Researcher: The site on this DUF4279 domain-containing protein from Actinokineospora is mostly strand surface, mixing greasy side chains with charged ones. A helical minibinder has to cover the first kind without stranding the second away from water.

The target sequence is MTAPRRVEVVATGVADTPEQAERMAAAGFGRQVLTPGPTWVDQDSKVAFDLVVGGDGGTDVDALLKQAFDRLAQAEPGLLDLRAAGFGVLVTVVLQLSDDDEVNPGFVLSTEQLAALARIGAEFQVAVYAV

The starting binder is MTEQERARAELDELIRQSNELAARVLDAGFRATPEQMARFKRLKRRAEKLLPNPELFDEKRSSVLLITFFERQAEKN

Computed backbone of the complex, before any changes:
């Protein structure tokens, strides 16, 4: 049984304030400046953030989900602050498959994982890309 | 210019346009006009068609998913 060509779990969001951006960076999220101010992360800057877990094929999607949710648990205080300010998070399972793949990359979200998504106000997406 | 270089240039431009639109929508409290929502959907669709290229995927996936994030956030408002 062959794993999909590429499997990733990605959490995507936006920080509204420099304090939120620093909190997310301290949780290990990567940052991307949307609206640069006079300095990179100042009061006028808007920052997108994401967390990417996974990579090349052969990785169990359930294992990647566990890793991603462990990281989200570490970031939960900051994510709850974002939710309270009206910001959501998008969590995506990314599957990059070829036409020759015969692998069924099924996965299961546990009740604990579903509860975590609900607490942080996350939407969940499965994105499948045919190569 | 190769097909790969053209695809990268097109995707980079779509991402740039999406980021500019997202910044305006963010400054408006995630309120997007119907015209702006239509632009998000068009930018997302075009970007998603280019993303399956393996050389572009690693570099651009996060930026393309951000388009989806903003589309979803704005739609809820």
């Amino acid at each position: 049984m062959t794993a999909p060509r590429r499997v990733e779990v990605v959490a995507t969001g936006v920080a509204d304030t420099p304090e939120q951006a620093e909190r997310m960076a301290a949780a290990g999220f990567g940052r991307q400046v949307l609206t640069p101010g006079p300095t990179w992360v100042d009061q006028d800057s808007k920052v997108a953030f994401d967390l990417v877990v996974g990579g090349d094929g052969g990785t169990d999607v359930d294992a990647l989900l566990k890793q991603a949710f462990d990281r989200l648990a570490q970031a939960e205080p900051g994510l709850l602050d974002l939710r309270a300010a009206g910001f959501g998070v998008l969590v995506t399972v990314v599957l990059q498959l070829s036409d020759d793949d015969e692998v069924n990359p099924g996965f299961v979200l546990s009740t604990e994982q579903l509860a975590a998504l609900a607490r942080i106000g996350a939407e969940f997406q499965v994105a499948v890309y045919a190569v | 210019m190769t097909e790969q270089e053209r695809a990268r240039a097109e995707l980079d431009e779509l991402i740039r346009q999406s980021n500019e639109l997202a910044a305006r929508v963010l400054d408006a409290g995630f309120r997007a006009t119907p015209e702006q929502m239509a632009r998000f959907k068009r930018l997302k669709r075009r970007a998603e068609k280019l993303l399956p290229n393996p050389e572009l995927f690693d570099e651009k996936r996060s930026s393309v998913l951000l388009i989806t994030f903003f589309e979803r956030q704005a739609e809820k408002n």

Modeller: Every structure here, and every gain, loss or tie, is a computational estimate rather than a measurement. The binder's third helix lies across the strands, with Leu65, Leu66 and Phe69 in the middle and charged residues toward either end. Its first helix and the following loop add Leu26 and Phe30. Each mutant is compared with the incumbent, the best design so far.

Researcher: How would you label P54Q with Q73L: beneficial, detrimental or neutral?

Modeller: Strongly detrimental, by prediction. In the third helix, Pro54 rests against target Arg5, and Gln73 hydrogen-bonds to the backbone of target Gly88. Leucine cannot make that bond, which may matter, but the mutant has no reliable placement to inspect.

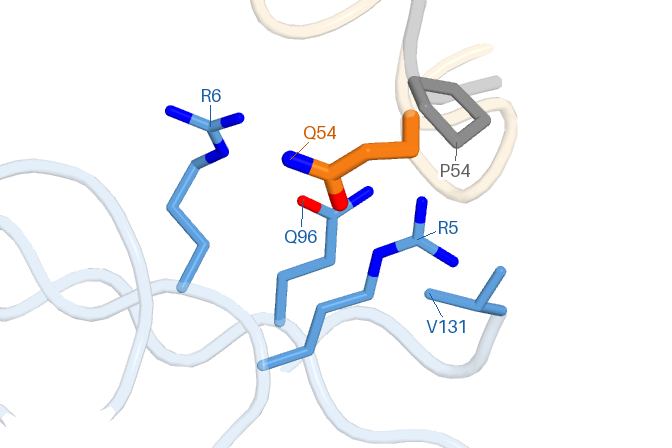
P54Q laid onto the earlier pose near target Arg5, Arg6 and Gln96, with the old side chain gray, the new one orange and target residues blue. In every panel, a dashed line is a polar contact in that particular model; the text follows the consensus of the predictions, so the two can differ.

Researcher: Is D58A with F69A an improvement?

Modeller: No, it's a predicted step backward. Binder Phe69 spans target Thr12, Gly13, Val14, Gly88, Val89 and Leu90, whereas alanine reaches only Thr12. Glycines leave room for a ring to lie close to the backbone, so shrinking it probably leaves a gap. Ala58 also gives up a salt bridge to target Arg6, so the blame may be shared.

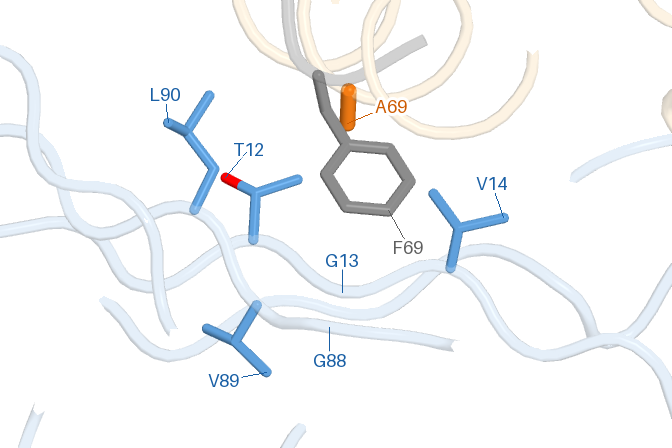
F69A beside target Thr12, Gly13, Val14 and Gly88 to Leu90.

Researcher: Does F30M with S63D gain binding?

Modeller: No, it's expected to lose a great deal, and no trustworthy pose emerges. The binder's loop residue Phe30 sits against target Phe87, while Ser63 only grazes target Gln32. Losing an aromatic pairing or adding a charge at the interface's edge could each be responsible.

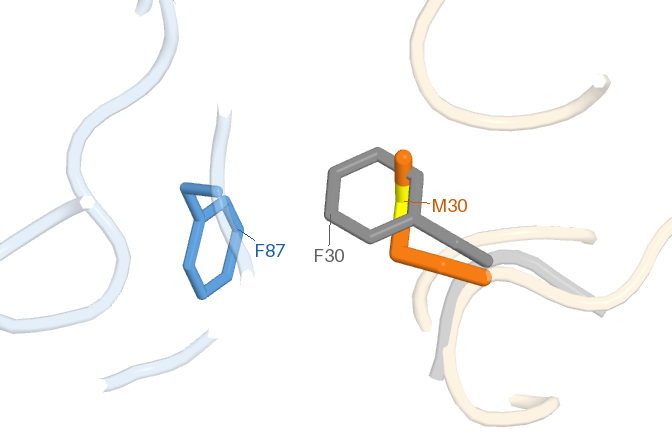
F30M laid onto the earlier pose beside target Phe87.

Researcher: Which label fits D58P with L66Y?

Modeller: The prediction is severely detrimental, with no settled binding mode. Proline removes the Arg6 salt bridge and tends to distort a helix. Tyrosine may also be too bulky where binder Leu66 fits against target Thr12 and Ala48.

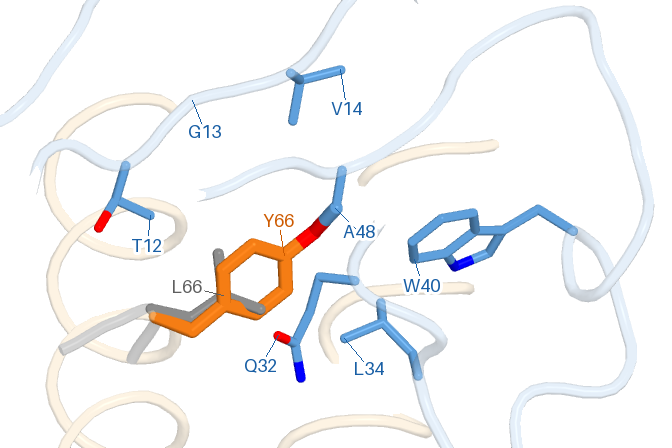
L66Y among target residues including Thr12, Leu34, Trp40 and Ala48.

Researcher: Does A38E with T68V improve on the incumbent?

Modeller: No, it's a large step backward in the model, which cannot place it convincingly. Binder Ala38, in the second helix, has no lasting target contact, and Thr68 leans on target Leu90. Valine is about threonine's size, so these contacts don't explain the drop.

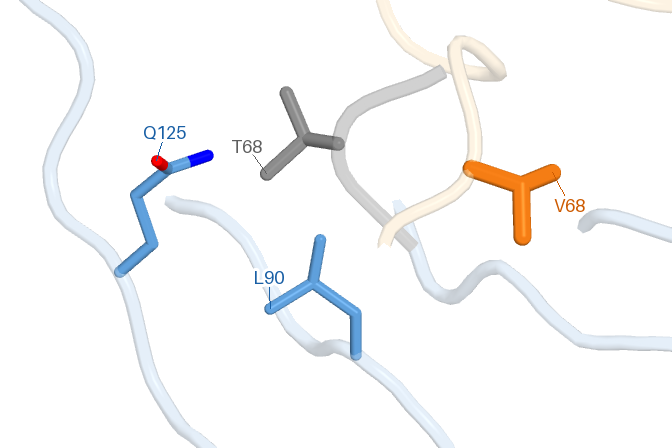
T68V laid onto the earlier pose near target Leu90 and Gln125.

Researcher: Should F30L, R61H and L66M together count as gaining binding?

Modeller: No, predicted binding is about neutral. Binder Leu30 still meets target Phe87, and Met66 keeps Thr12 and Ala48. His61 replaces arginine's salt bridge to target Glu8 with a hydrogen bond, and touches Val94 instead of Val52. Each replacement seems to do a similar job.

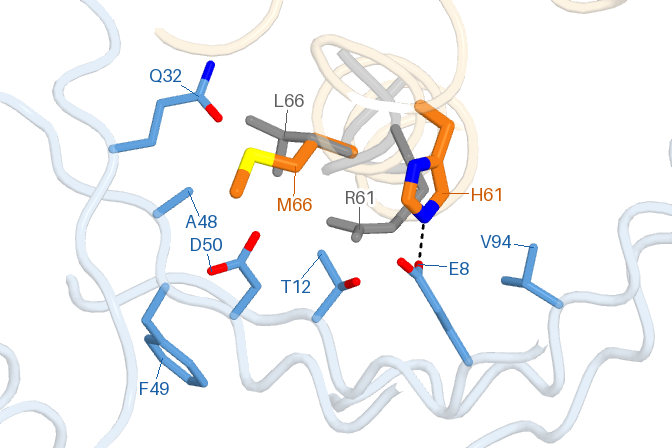
L66M and R61H with target residues including Glu8, Thr12, Ala48 and Val94.

Researcher: What label does P54D with F57Y get?

Modeller: Strongly beneficial, as computed, and it becomes the incumbent. Binder Phe57 lay against target Arg6, Val94, Gln96 and Tyr129. Tyr57 keeps Arg6 and now contacts Glu8, with a hydrogen bond that its added hydroxyl makes possible. Asp54 trades proline's contact with Arg5 for a light touch on Arg6, an opposite charge. Both plausibly suit this charged patch, though neither can be credited alone.

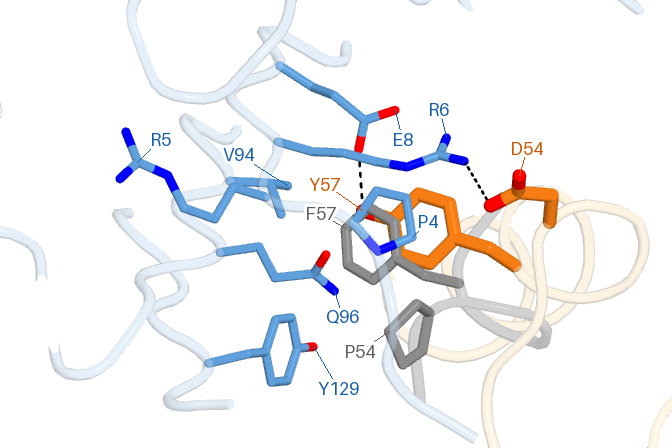
F57Y and P54D near target Arg5, Arg6, Glu8 and Tyr129.

Researcher: With those carried forward, is D58T with L66F an improvement?

Modeller: No, the model makes it a step backward. Binder Asp58 now sits near the like-charged target Glu8, and Thr58 removes that pairing, only brushing Arg6. But where Leu66 touched Ala48, Phe66 also reaches target Val14, Leu34 and Trp40. The binder shifts, and its Leu26 leaves Val14 and Phe87. The ring may win its contacts by displacing others.

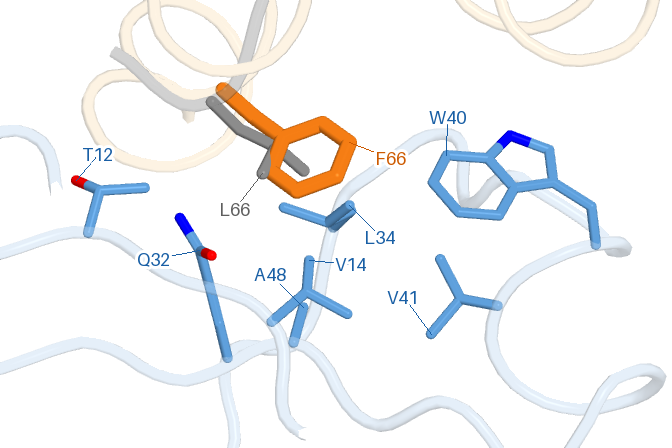
L66F among target Val14, Leu34, Trp40 and Ala48.

Researcher: Is Y57V with F69Q a gain-of-binding mutant?

Modeller: No, it loses heavily in predicted binding and finds no dependable pose. Valine cannot form Tyr57's hydrogen bond to target Glu8, and glutamine brings a polar amide to the patch Phe69 covered. Removing both rings probably weakens separate anchors at once.

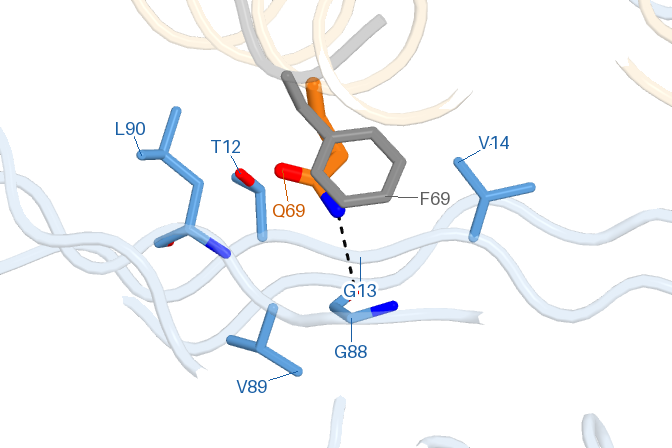
F69Q beside target Thr12 to Val14 and Gly88 to Leu90.

Researcher: How do you label L26S, D54N and Q73Y?

Modeller: Markedly detrimental, according to the prediction. Binder Leu26 lay against target Val14, Lys46 and Phe87, while Ser26 touches Trp40 in a shifted pose. Asn54 drops away from Arg6, and binder Asp27 loses a salt bridge to Lys46. Tyr73 turns a faint contact into packing on Gly86 and Phe87 and a hydrogen bond to Gly86's backbone, apparently too little to compensate.

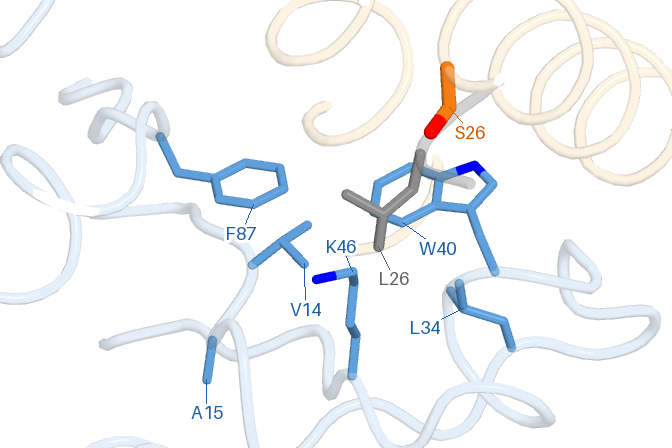
L26S near target Val14, Trp40, Lys46 and Phe87.

Researcher: Do S18A, R39E and K60A make an improvement?

Modeller: Yes, a predicted improvement, and this is the new incumbent. None of these binder positions holds a target contact before or after, so contacts don't explain it. Alanine favors helices, and the swaps make the binder more negative, so an indirect effect is conceivable.

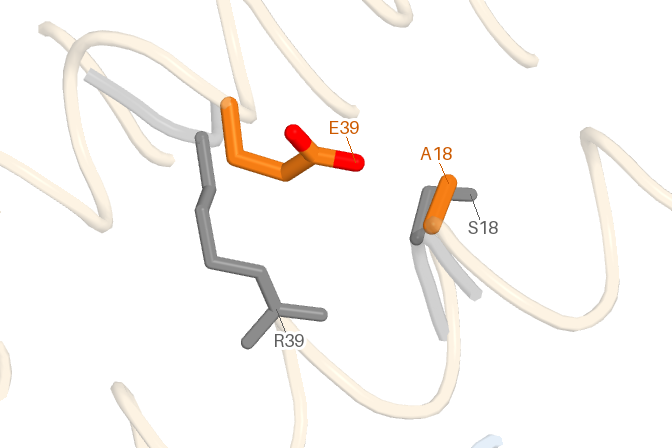
S18A and R39E, with no target residue close enough to draw.

Researcher: On that background, does A23Y with F69L gain binding?

Modeller: No, computed binding is roughly unchanged. Binder Leu69 keeps target Thr12, Gly13, Val89 and Leu90 but loses Val14 and Gly88. In the first helix, Ala23 touched target Thr35, whereas Tyr23 reaches Pro36, Trp40 and Lys46. Either leucine is an adequate substitute or tyrosine offsets its cost.

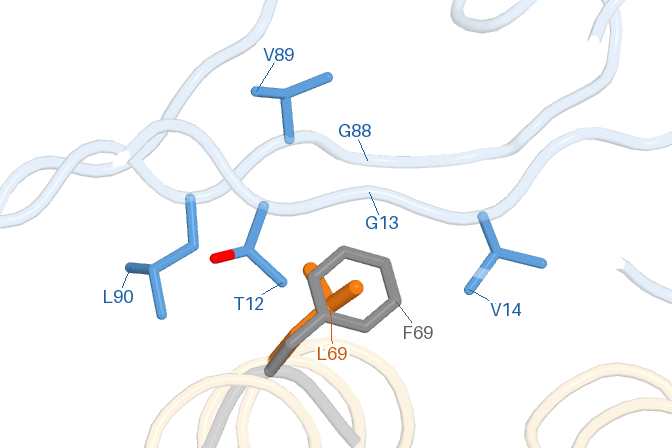
F69L beside target Thr12 to Val14 and Gly88 to Leu90.

Researcher: Which label goes on F30L with D54V?

Modeller: Detrimental, the model says. Binder Asp54 forms a salt bridge with target Arg6 in this incumbent, and valine makes no lasting contact. The pose shifts and Leu30 misses target Phe87. Since F30L appeared earlier in a neutral mutant, the lost charge is the likelier cause, although the background differs.

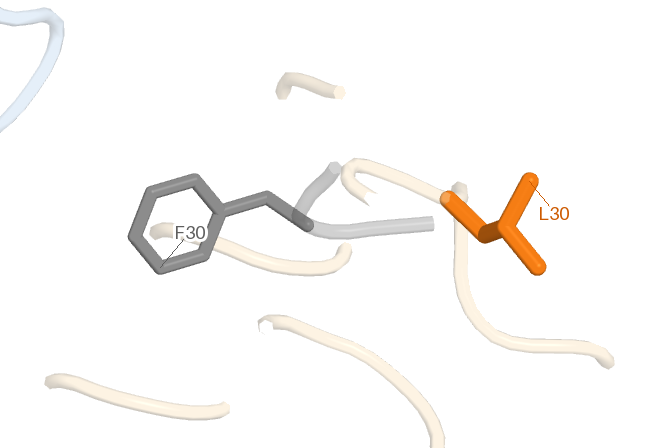
F30L with the old binder laid onto the new pose, and no target residue close enough to draw.

Researcher: Is R61L with L65M better than the incumbent?

Modeller: No, it's expected to be a step backward. Binder Met65 keeps leucine's contacts with target Val10 and Thr92 and adds Thr12. Leu61 touches Val94 but abandons Val52 and the Glu8 salt bridge. Histidine kept a bond to Glu8 in a neutral mutant, which suggests that position 61 needs a polar partner for that acid.

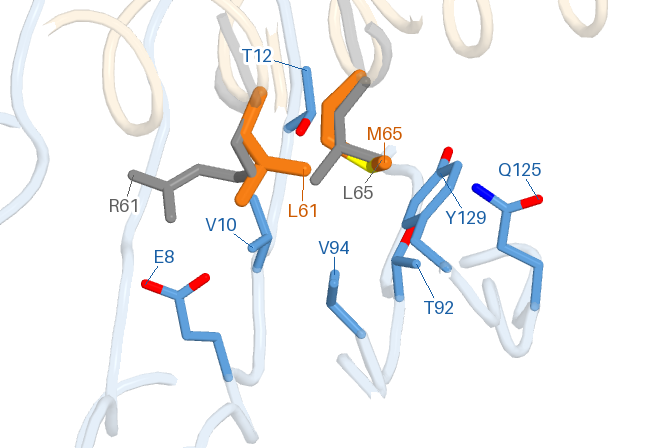
L65M and R61L near target Glu8, Val10, Thr92 and Val94.

Researcher: Do L26V, F30K and E48W gain binding?

Modeller: No, they lose binding in the prediction. Binder Trp48 rests on target Tyr129, as Glu48 did. The pose shifts, and neither Val26 nor Lys30 holds a target contact, so Phe87 loses both partners and Lys46 loses Leu26. Valine may be too short, and lysine too polar, for this flank.

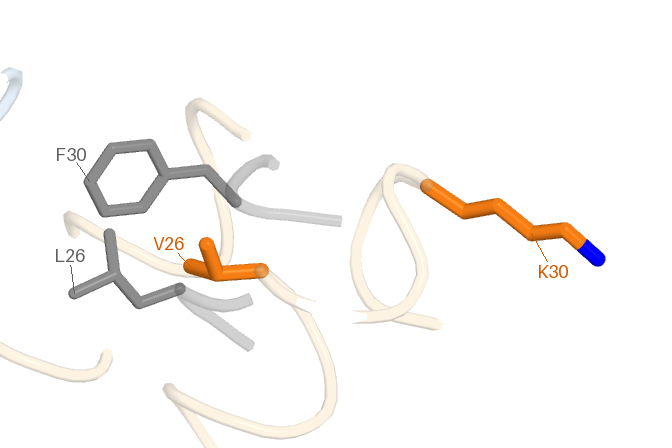
L26V and F30K with the old binder laid onto the new pose, and no target residue close enough to draw.

Researcher: And the label for L26F with F69R?

Modeller: Detrimental, as modelled, with a shifted pose. Binder Phe26 keeps target Lys46 but loses Phe87. Arg69 retains Thr12 and Gly13 and hydrogen-bonds to Gly88's backbone, yet leaves Val14, Val89 and Leu90. That bond probably cannot repay the lost hydrophobic cover.

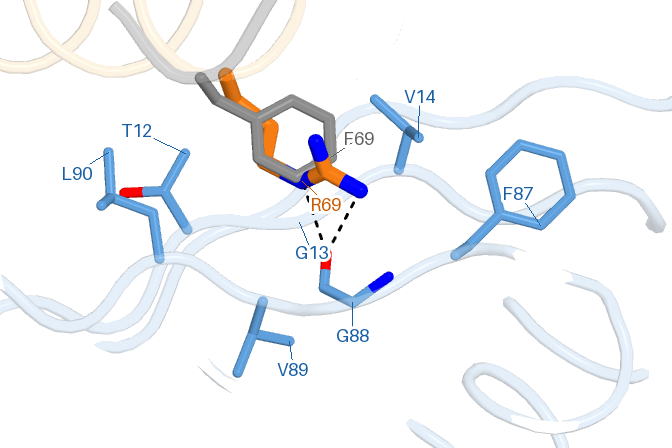
F69R near target Thr12, Gly13, Gly88 and Leu90.

Researcher: Are N19K, A23Y and D58N an improvement?

Modeller: No, they're predicted to be on par. Binder Lys19 keeps asparagine's contact with target Leu34 and adds a hydrogen bond to Gln32. Tyr23 spreads from Thr35 onto Leu34, Pro36 and Lys46, and Asn58 removes the like charge near Glu8. The contacts don't explain why nothing is gained, though bonds at an exposed rim must compete with water.

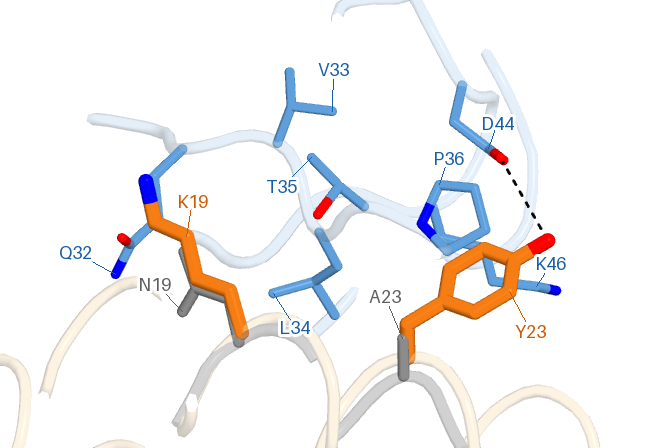
A23Y and N19K near target Gln32, Leu34, Pro36 and Lys46.

Researcher: Does N19L with K76R gain binding?

Modeller: No, expected binding is about neutral. Binder Leu19 touches target Gln32 instead of Leu34. Lys76, near the binder's end, had a salt bridge to target Glu123, which Arg76 only skims. Binder Arg72 also pairs with that acid in the incumbent, perhaps making the lysine dispensable.

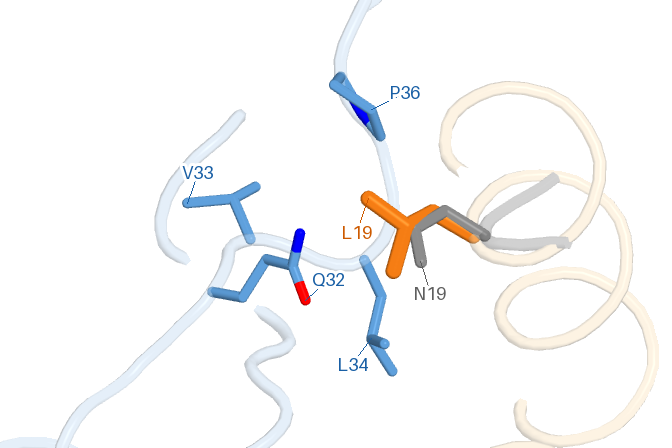
N19L near target Gln32, Val33, Leu34 and Pro36.

Researcher: Which design comes out best overall?

Modeller: The one carrying P54D, F57Y, S18A, R39E and K60A. It is predicted to bind far better than the start, with a confidently modelled interface.

Its sequence is MTEQERARAELDELIRQANELAARVLDAGFRATPEQMAEFKRLKRRAEKLLPNDELYDEARSSVLLITFFERQAEKN

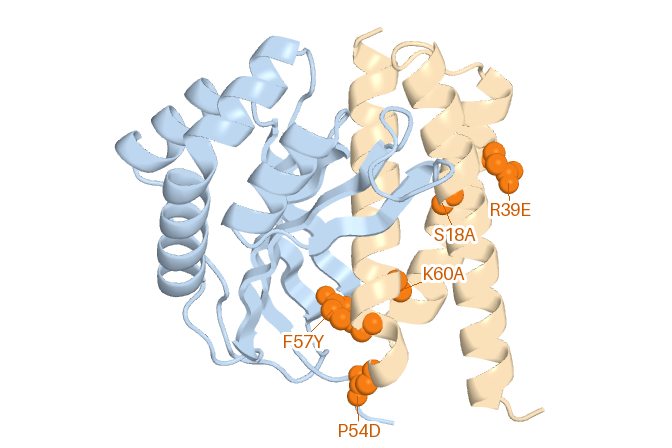
The final complex, with the target pale blue, the binder pale orange and side chains that differ from the start as orange spheres.

Researcher: So what does this target want from a binder?

Modeller: Every mutant combines swaps, so single positions are judged by inference. The predictions favor a hydrophobic center on the third helix: phenylalanine, or perhaps leucine, at 69 over the target's Gly13 and Gly88 patch, leucine at 65, and leucine or methionine at 66. On the flank, they favor binder Leu26 and Phe30 against target Phe87.

Around that center they favor matched polar groups: binder Asp54 for target Arg6, Tyr57 and Arg61 for Glu8, and the unchanged Ser62 for Asp50, Asp27 for Lys46 and Arg72 for Glu123. Binder positions 19, 23 and 76 appear tolerant.

They disfavor small or polar side chains at binder position 69, aromatic rings at 66, replacing Leu26, proline within the third helix, and hydrophobic swaps that leave the target's Arg6 or Glu8 short of a polar partner.